# Reading a nanobody's interface with a PepSY domain protein

The target is a PepSY domain-containing protein from Alphaproteobacteria, possibly just one domain of it. The site is a helical face and a neighbouring strand.

Target sequence: MTRILALALALALPATAFASSDDYGLTTERMTEIRTKLTAEGYEVRKIEMEDGMIEAYVLKDGQRLEIYLDAALNVVRTKVDD

Starting nanobody, numbered sequentially along the chain: EVQLLESGGGLVQAGDSLRLSCAASGRTSHIATMGWFRQAPGKEREFVAAILWSSGRTYYADSVKGRFTISRDNAKNTVYLQMNSLKPEDTAIYYCAAEDPNEYDDDDDDVPRIYWGQGTQVTVSS

Predicted complex (target, then binder):
């Protein structure tokens, strides 16, 4: 006897897809604000995502790839050279 | 599709003021940010100012803070750039830009769609 029926019941948990990926703690309004702030500081913003409870922005400046980590108040916590 | 129409550029003397306008038309309901960039000959396009449409919060490049003011008229879907105390270094083509975060660039779904105007020349003589 296989455990396939138990796995099928676990697949019924796609109702947890209500934890939609469209906002991993970032709303569209918040992403727009972050993008605009970083653009004003001279960065070209390539991507914004949540990483370990912090906001992570992948940016370019002067041909260099950087990762900028921001807290919930949009203070820069860490900047990492990514090249 | 969104069209942006800039106006207000011209030739002025150092210390003078100019006011740029940019009117948005078309599918404007999802625009989240409007602003201005500029490009001087031989240089890369650089950020000047932006205004968040919903909150009205403004952002400025350091080189223009205290001299330039961005504002909006929501009823006209228009942003303005009041440029005071102009310097020869402000000479550039000024481009209006609008961001629609609900649409992505054709080839990069991490980057929102940005609409650009045709540009308006600002020339500041010494």
């Amino acid at each position: 006897m296989t455990r396939i029926l138990a796995l099928a019941l676990a697949l019924a948990l796609p109702a947890t897809a209500f934890a939609s990926s469209d906002d991993y703690g970032l709303t569209t309004e918040r992403m727009t604000e972050i993008r605009t702030k970083l653009t004003a500081e001279g960065y070209e913003v390539r991507k914004i995502e949540m990483e370990d409870g912090m906001i992570e922005a992948y940016v370019l400046k002067d041909g260099q790839r950087l990762e900028i980590y921001l807290d919930a108040a949009l203070n820069v916590v860490r900047t990492k050279v990514d090249d | 599709e969104v069209q942006l129409l800039e106006s207000g550029g011209g030739l002025v003397q150092a210390g003078d003021s100019l006011r740029l306008s940019c009117a948005a038309s078309g599918r404007t309901s999802h625009i989240a940010t409007m602003g201005w960039f500029r490009q001087a000959p031989g240089k890369e396009r650089e950020f000047v100012a932006a205004i968040l449409w919903s909150s009205g919060r403004t952002y400025y490049a350091d080189s223009v803070k205290g001299r330039f003011t961005i504002s909006r008229d929501n009823a006209k879907n228009t942003v303005y750039l009041q440029m005071n105390s102009l310097k020869p270094e402000d000479t550039a083509i000024y481009y209006c830009a609008a961001e629609d975060p609900n649409e992505y660039d054709d080839d990069d779904d991490d980057v929102p769609r940005i609409y650009w105007g045709q540009g308006t020349q600002v020339t500041v003589s010494s």

Initially, binder CDR1, CDR2 and framework residues meet the target helix between T32 and A40, while CDR3 reaches target T28, R35, R46 and K47. Residues belong to the binder unless marked as the target's. Each step edits the parent sequence, the best design so far. Every structure is computed, and every binding outcome is a prediction drawn from a modelled interface, not a measurement.

## 1. A32G+Y104P

What follows from A32G in CDR1 and Y104P in CDR3?

Result: The variant comes out ahead in the prediction and becomes the parent sequence. A32 rested against target T32, which glycine only grazes. Position 104 has no lasting contact before or after. Loop shape may matter, but the contacts do not explain the gain.

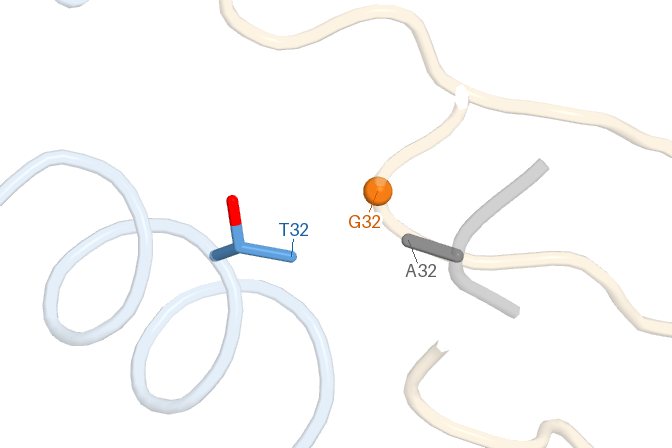
A32G beside target T32, with the old side chain gray, the new one orange and target residues blue. Throughout, dashed lines are the polar contacts of just the one model drawn; some don't hold up in repeat predictions, and the text doesn't count them.

## 2. P101Y+D109M

How does CDR3 respond to P101Y+D109M?

Result: A large predicted loss, with no reliable placement of the binder. P101 lay against target T28, while D109 had no stable partner. Losing proline's compact, rigid ring is a plausible cause.

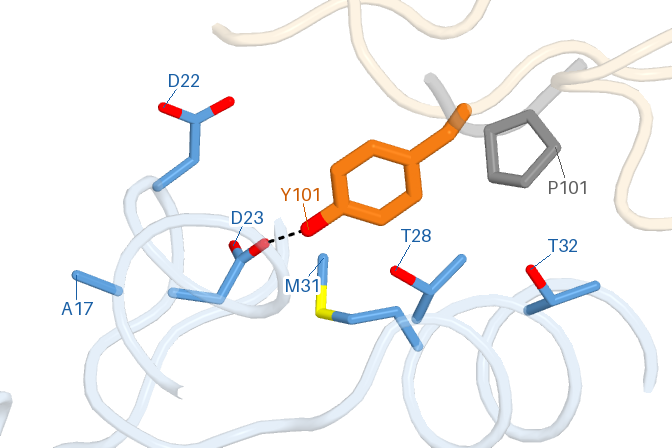
P101Y near target T28, M31 and T32.

## 3. Y59V+D110N

What about Y59V in CDR2 with D110N in CDR3?

Result: The pair is predicted to destabilize the complex greatly, and its pose is uncertain. Y59 covered target T36 and K37, a span valine probably cannot match. Asparagine also removes D110's negative charge beside the positive target K47.

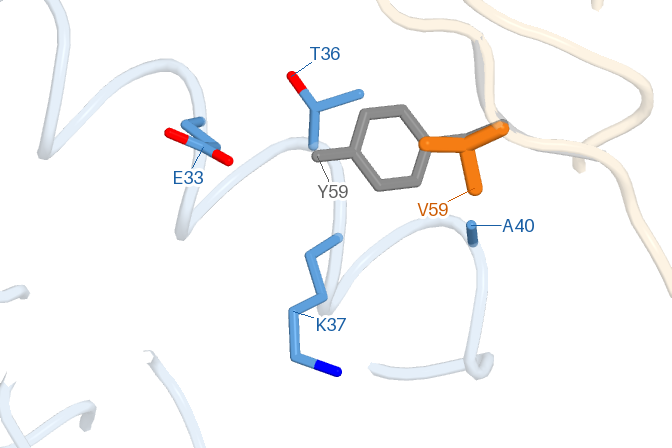
Y59V, overlaid on the earlier pose, with target E33, T36, K37 and A40.

## 4. G32Y+D108W

Do the aromatic edits G32Y+D108W suit the site?

Result: This design is predicted to bind much more weakly. Y32 reaches target T28, E29 and T32, but the binder shifts. W108 finds nothing to replace D108's salt bridge with target R46, and D110 leaves target K47. New helix contacts apparently cannot offset these strand losses.

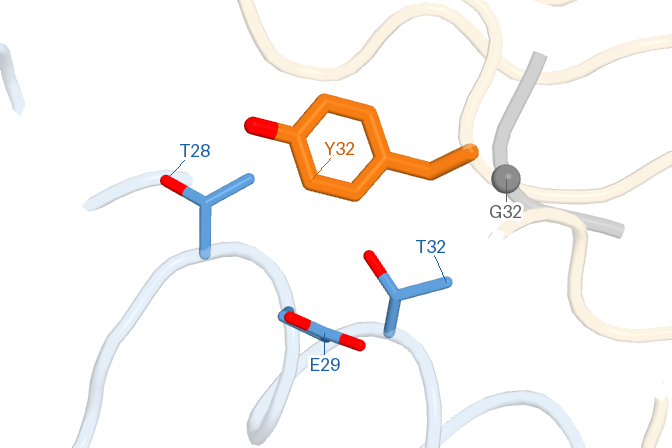
G32Y with target T28, E29 and T32.

## 5. G32K+D110G

Where does G32K+D110G lead?

Result: It falls far behind in the prediction, without a dependable pose. Lysine puts a long side chain where glycine skimmed target T32, and G110 lacks the acid that met target K47. Either could be responsible.

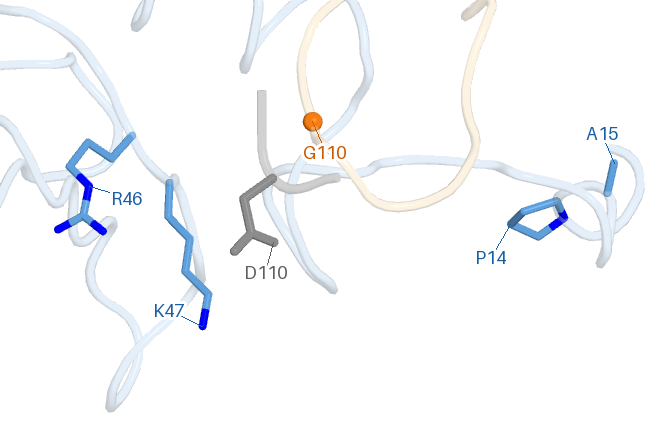
D110G with target R46 and K47.

## 6. N102P+V111F

What do N102P+V111F do in CDR3?

Result: The predicted loss is large. Position 102 gives up faint contacts with target A17 and T28. V111 lay against target R46, whereas F111 meets target L11, L13 and P14 in a shifted pose. I114 also reaches target L11, and D110 loses target K47. This hydrophobic patch seems a poor substitute for the strand.

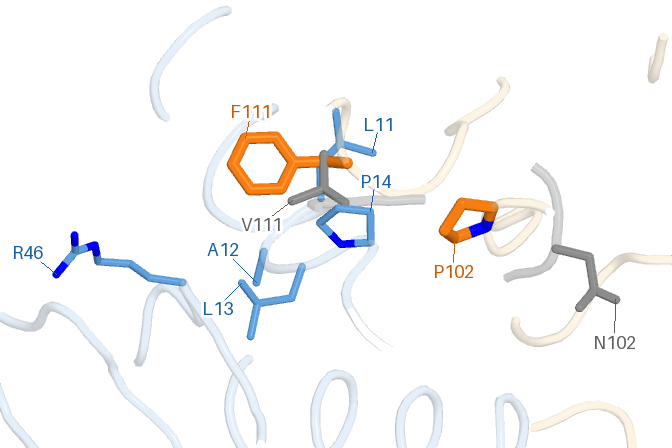
V111F+N102P, with the old binder overlaid on the new pose, near target L11, L13, P14 and R46.

## 7. G32V+D110F

How do the hydrophobic edits G32V+D110F fare?

Result: Predicted binding is much weaker, and no pose is trustworthy. Valine adds branching beside target T32, while phenylalanine cannot offer target K47 the opposite charge that D110 did.

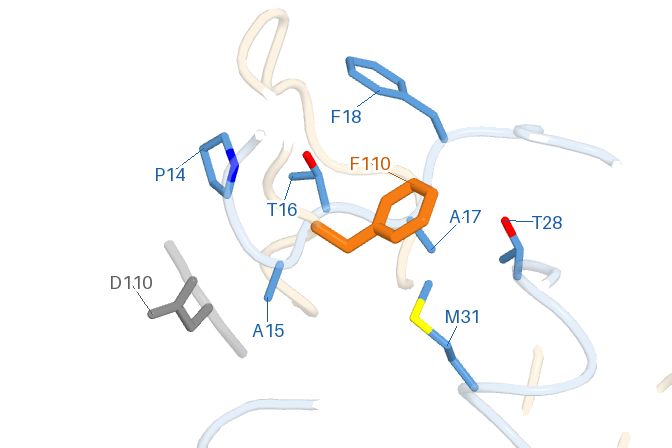
D110F, overlaid on the earlier pose, near target P14, A15, T16, A17 and F18.

## 8. G32H+R57H

What changes with G32H in CDR1 and R57H in CDR2?

Result: The variant comes out behind in the prediction. H32 contacts target T28, E29 and T32, and the pose moves. Histidine, shorter than arginine and mostly neutral, only brushes target E33, so R57's salt bridge is gone.

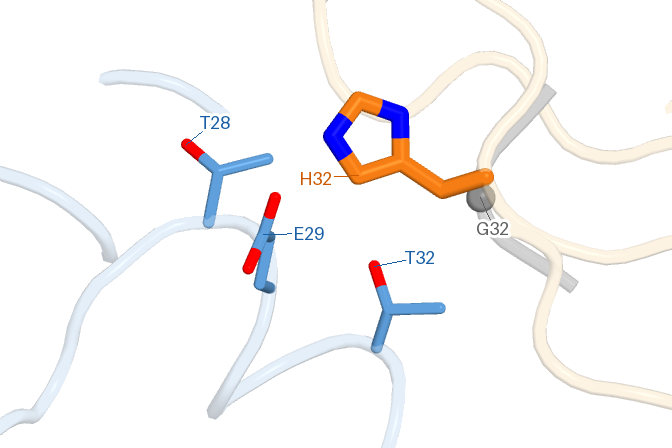
G32H with target T28, E29 and T32.

## 9. L52A+E99D

What happens when L52A+E99D shortens side chains in CDR2 and CDR3?

Result: The complex is predicted to be far less stable, with no convincing pose. L52 covered target T32, E33 and T36, and E99 formed a salt bridge with target R35. Either replacement may fall short of its partners.

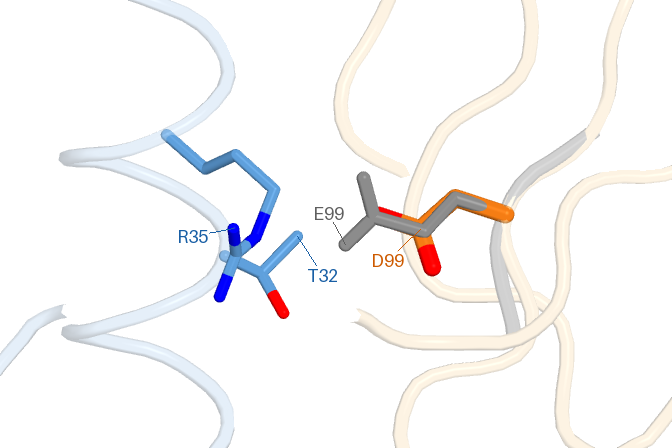
E99D, overlaid on the earlier pose, with target T32 and R35.

## 10. L52V+N102L

How does L52V+N102L compare?

Result: It is predicted to bind more tightly and becomes the parent sequence. V52 keeps target E33 and T36 but drops target T32, while L102 just grazes target T28. Around target E33, S55 gains a hydrogen bond, and R57 and Y59 gain close contacts. Valine may let CDR2 settle closer, although neither edit is tested alone.

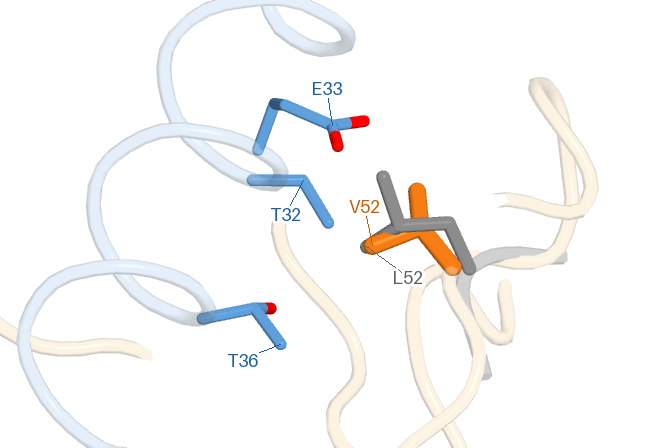
L52V with target T32, E33 and T36.

## 11. S55D+D110E

What comes of the acidic edits S55D+D110E?

Result: A large predicted loss, with the binder's position unresolved. Aspartate replaces serine's hydrogen bond to target E33 with a charge likely to repel it. Glutamate keeps the charge that met target K47, but lengthens the side chain.

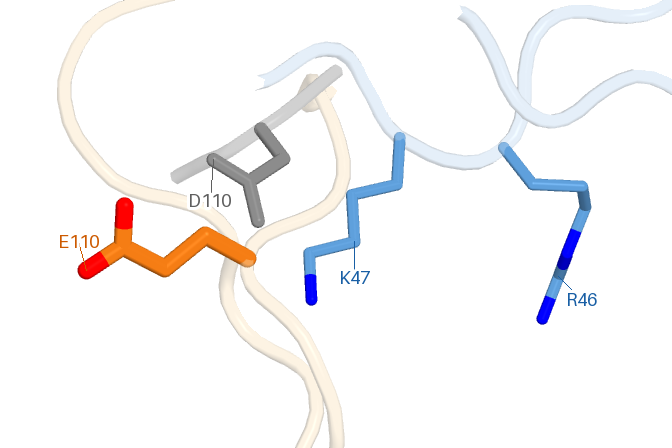
D110E with target R46 and K47.

## 12. T33A

What does T33A alone do in CDR1?

Result: The edit is predicted to stabilize the complex and is carried forward. T33 touched and hydrogen-bonded to target T36, whereas alanine only skims target T32 and T36. However, E99 now lies against target T32 and hydrogen-bonds to it. The smaller side chain may allow a better fit, worth more than the bond it sacrifices.

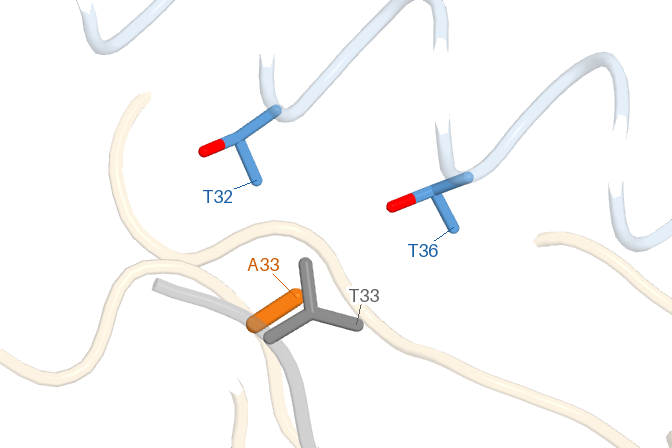
T33A with target T32 and T36.

## 13. A33V+P112W

How does the interface take A33V+P112W?

Result: The pair lands far behind in the prediction. V33 presses against target T32, and W112 extends proline's contact with target R35 to target V45 and R46. The binder shifts, E99 trades target T32 for a salt bridge with target R35, and D108 loses its bridge to target R46. Added bulk probably disturbs the fit.

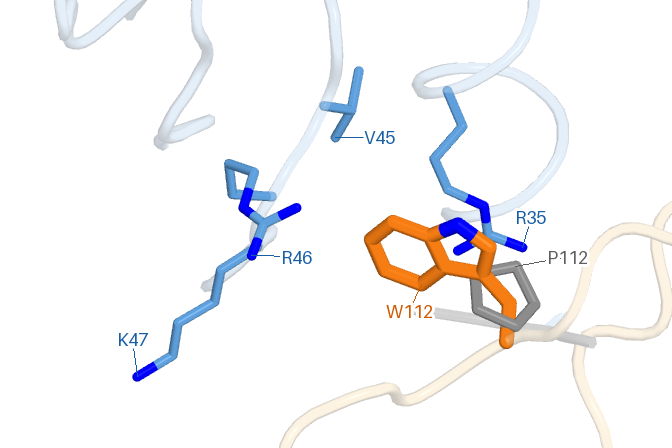
P112W with target R35, V45, R46 and K47.

## 14. S55Y

What is the effect of S55Y in CDR2?

Result: Binding is predicted to be much weaker. Tyrosine meets target E29 instead of hydrogen-bonding to target E33. The pose changes, and E99 loses its packing against target T32. Tyrosine keeps a hydroxyl, but probably holds it too far out to do serine's job.

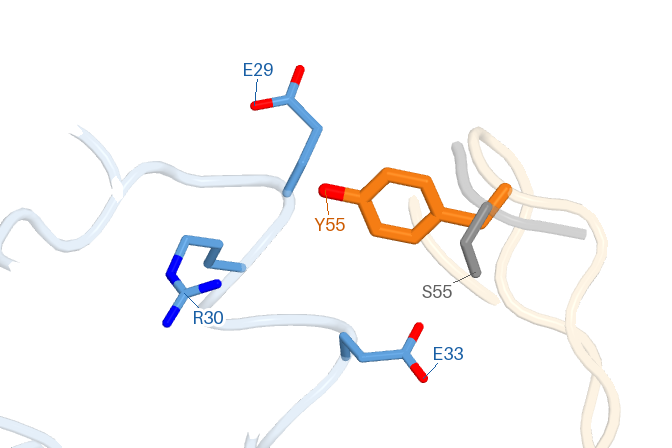
S55Y with target E29, R30 and E33.

## 15. G32V

What does G32V do by itself?

Result: It brings a large predicted loss. Valine makes fuller contact with target T32 than glycine did, but the binder moves, parting E99 from target T32 and V111 from target R46. This single edit suggests there is little room at position 32.

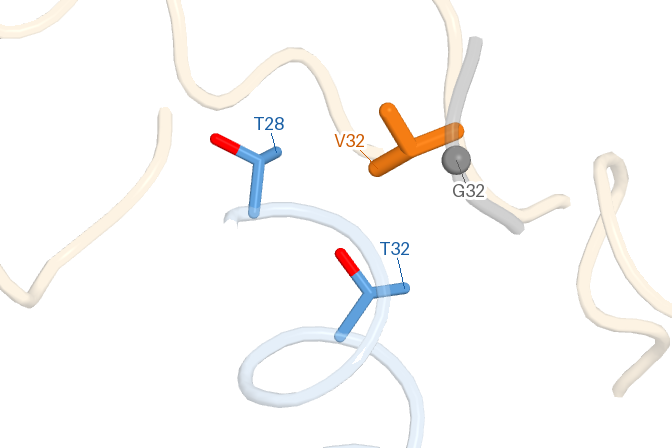
G32V with target T28 and T32.

## 16. P101Y+D110Q

What is the outcome of P101Y+D110Q in CDR3?

Result: The edits are predicted to destabilize the complex severely. Y101 still touches target T28, but Q110 loses both D110's contact with target K47 and its backbone hydrogen bond to target R35. In the altered pose, E99 leaves target T32 for a salt bridge with target R35, and D108's bridge to target R46 breaks.

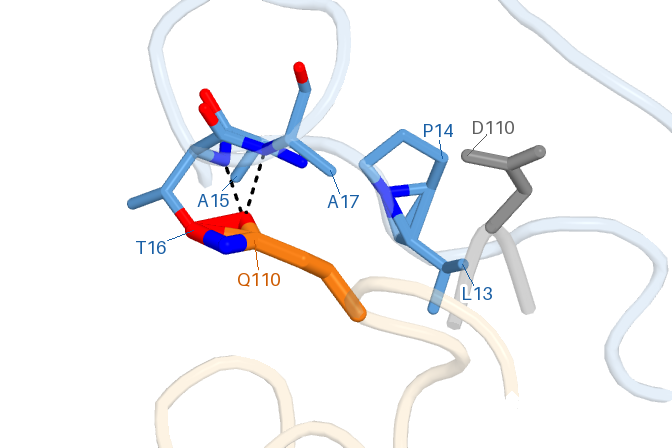
D110Q, with the old binder overlaid on the new pose, near target L13, P14, A15, T16 and A17.

## What this target wants

The best design, from step 12, carries A32G+T33A+L52V+N102L+Y104P. It comes out far ahead of the start in the prediction, with a confidently modelled interface.

Final sequence: EVQLLESGGGLVQAGDSLRLSCAASGRTSHIGAMGWFRQAPGKEREFVAAIVWSSGRTYYADSVKGRFTISRDNAKNTVYLQMNSLKPEDTAIYYCAAEDPLEPDDDDDDVPRIYWGQGTQVTVSS

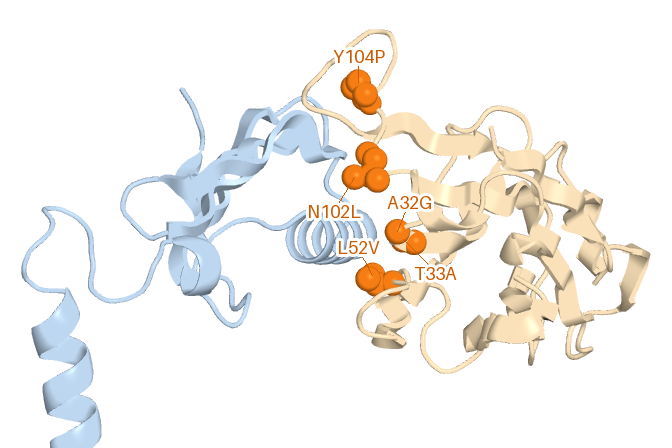
The final complex, with the target pale blue, the binder pale orange and side chains that differ from the start as orange spheres.

Along the helix, the predictions favor small residues at binder positions 32 and 33, with compact V52 against target T32, E33 and T36. Target E33 takes hydrogen bonds from S55 and Y59 and a salt bridge from R57. Framework F37 and F47, never varied here, supply aromatic contact around target T39 and A40.

In CDR3, the favored arrangement has E99 hydrogen-bonded to target T32, and prolines 101 and 112 against target T28 and R35. On the strand, acidic D108 and hydrophobic V111 meet target R46, while D110 meets target K47. Every replacement of D110 accompanies a large predicted loss, though always alongside another edit.

The predictions argue most directly against bulk at positions 32 and 55. More tentatively, they discourage removing the charges at 57, 108 and 110, or adding large aromatics to CDR3, where new contacts tend to come at the expense of existing ones.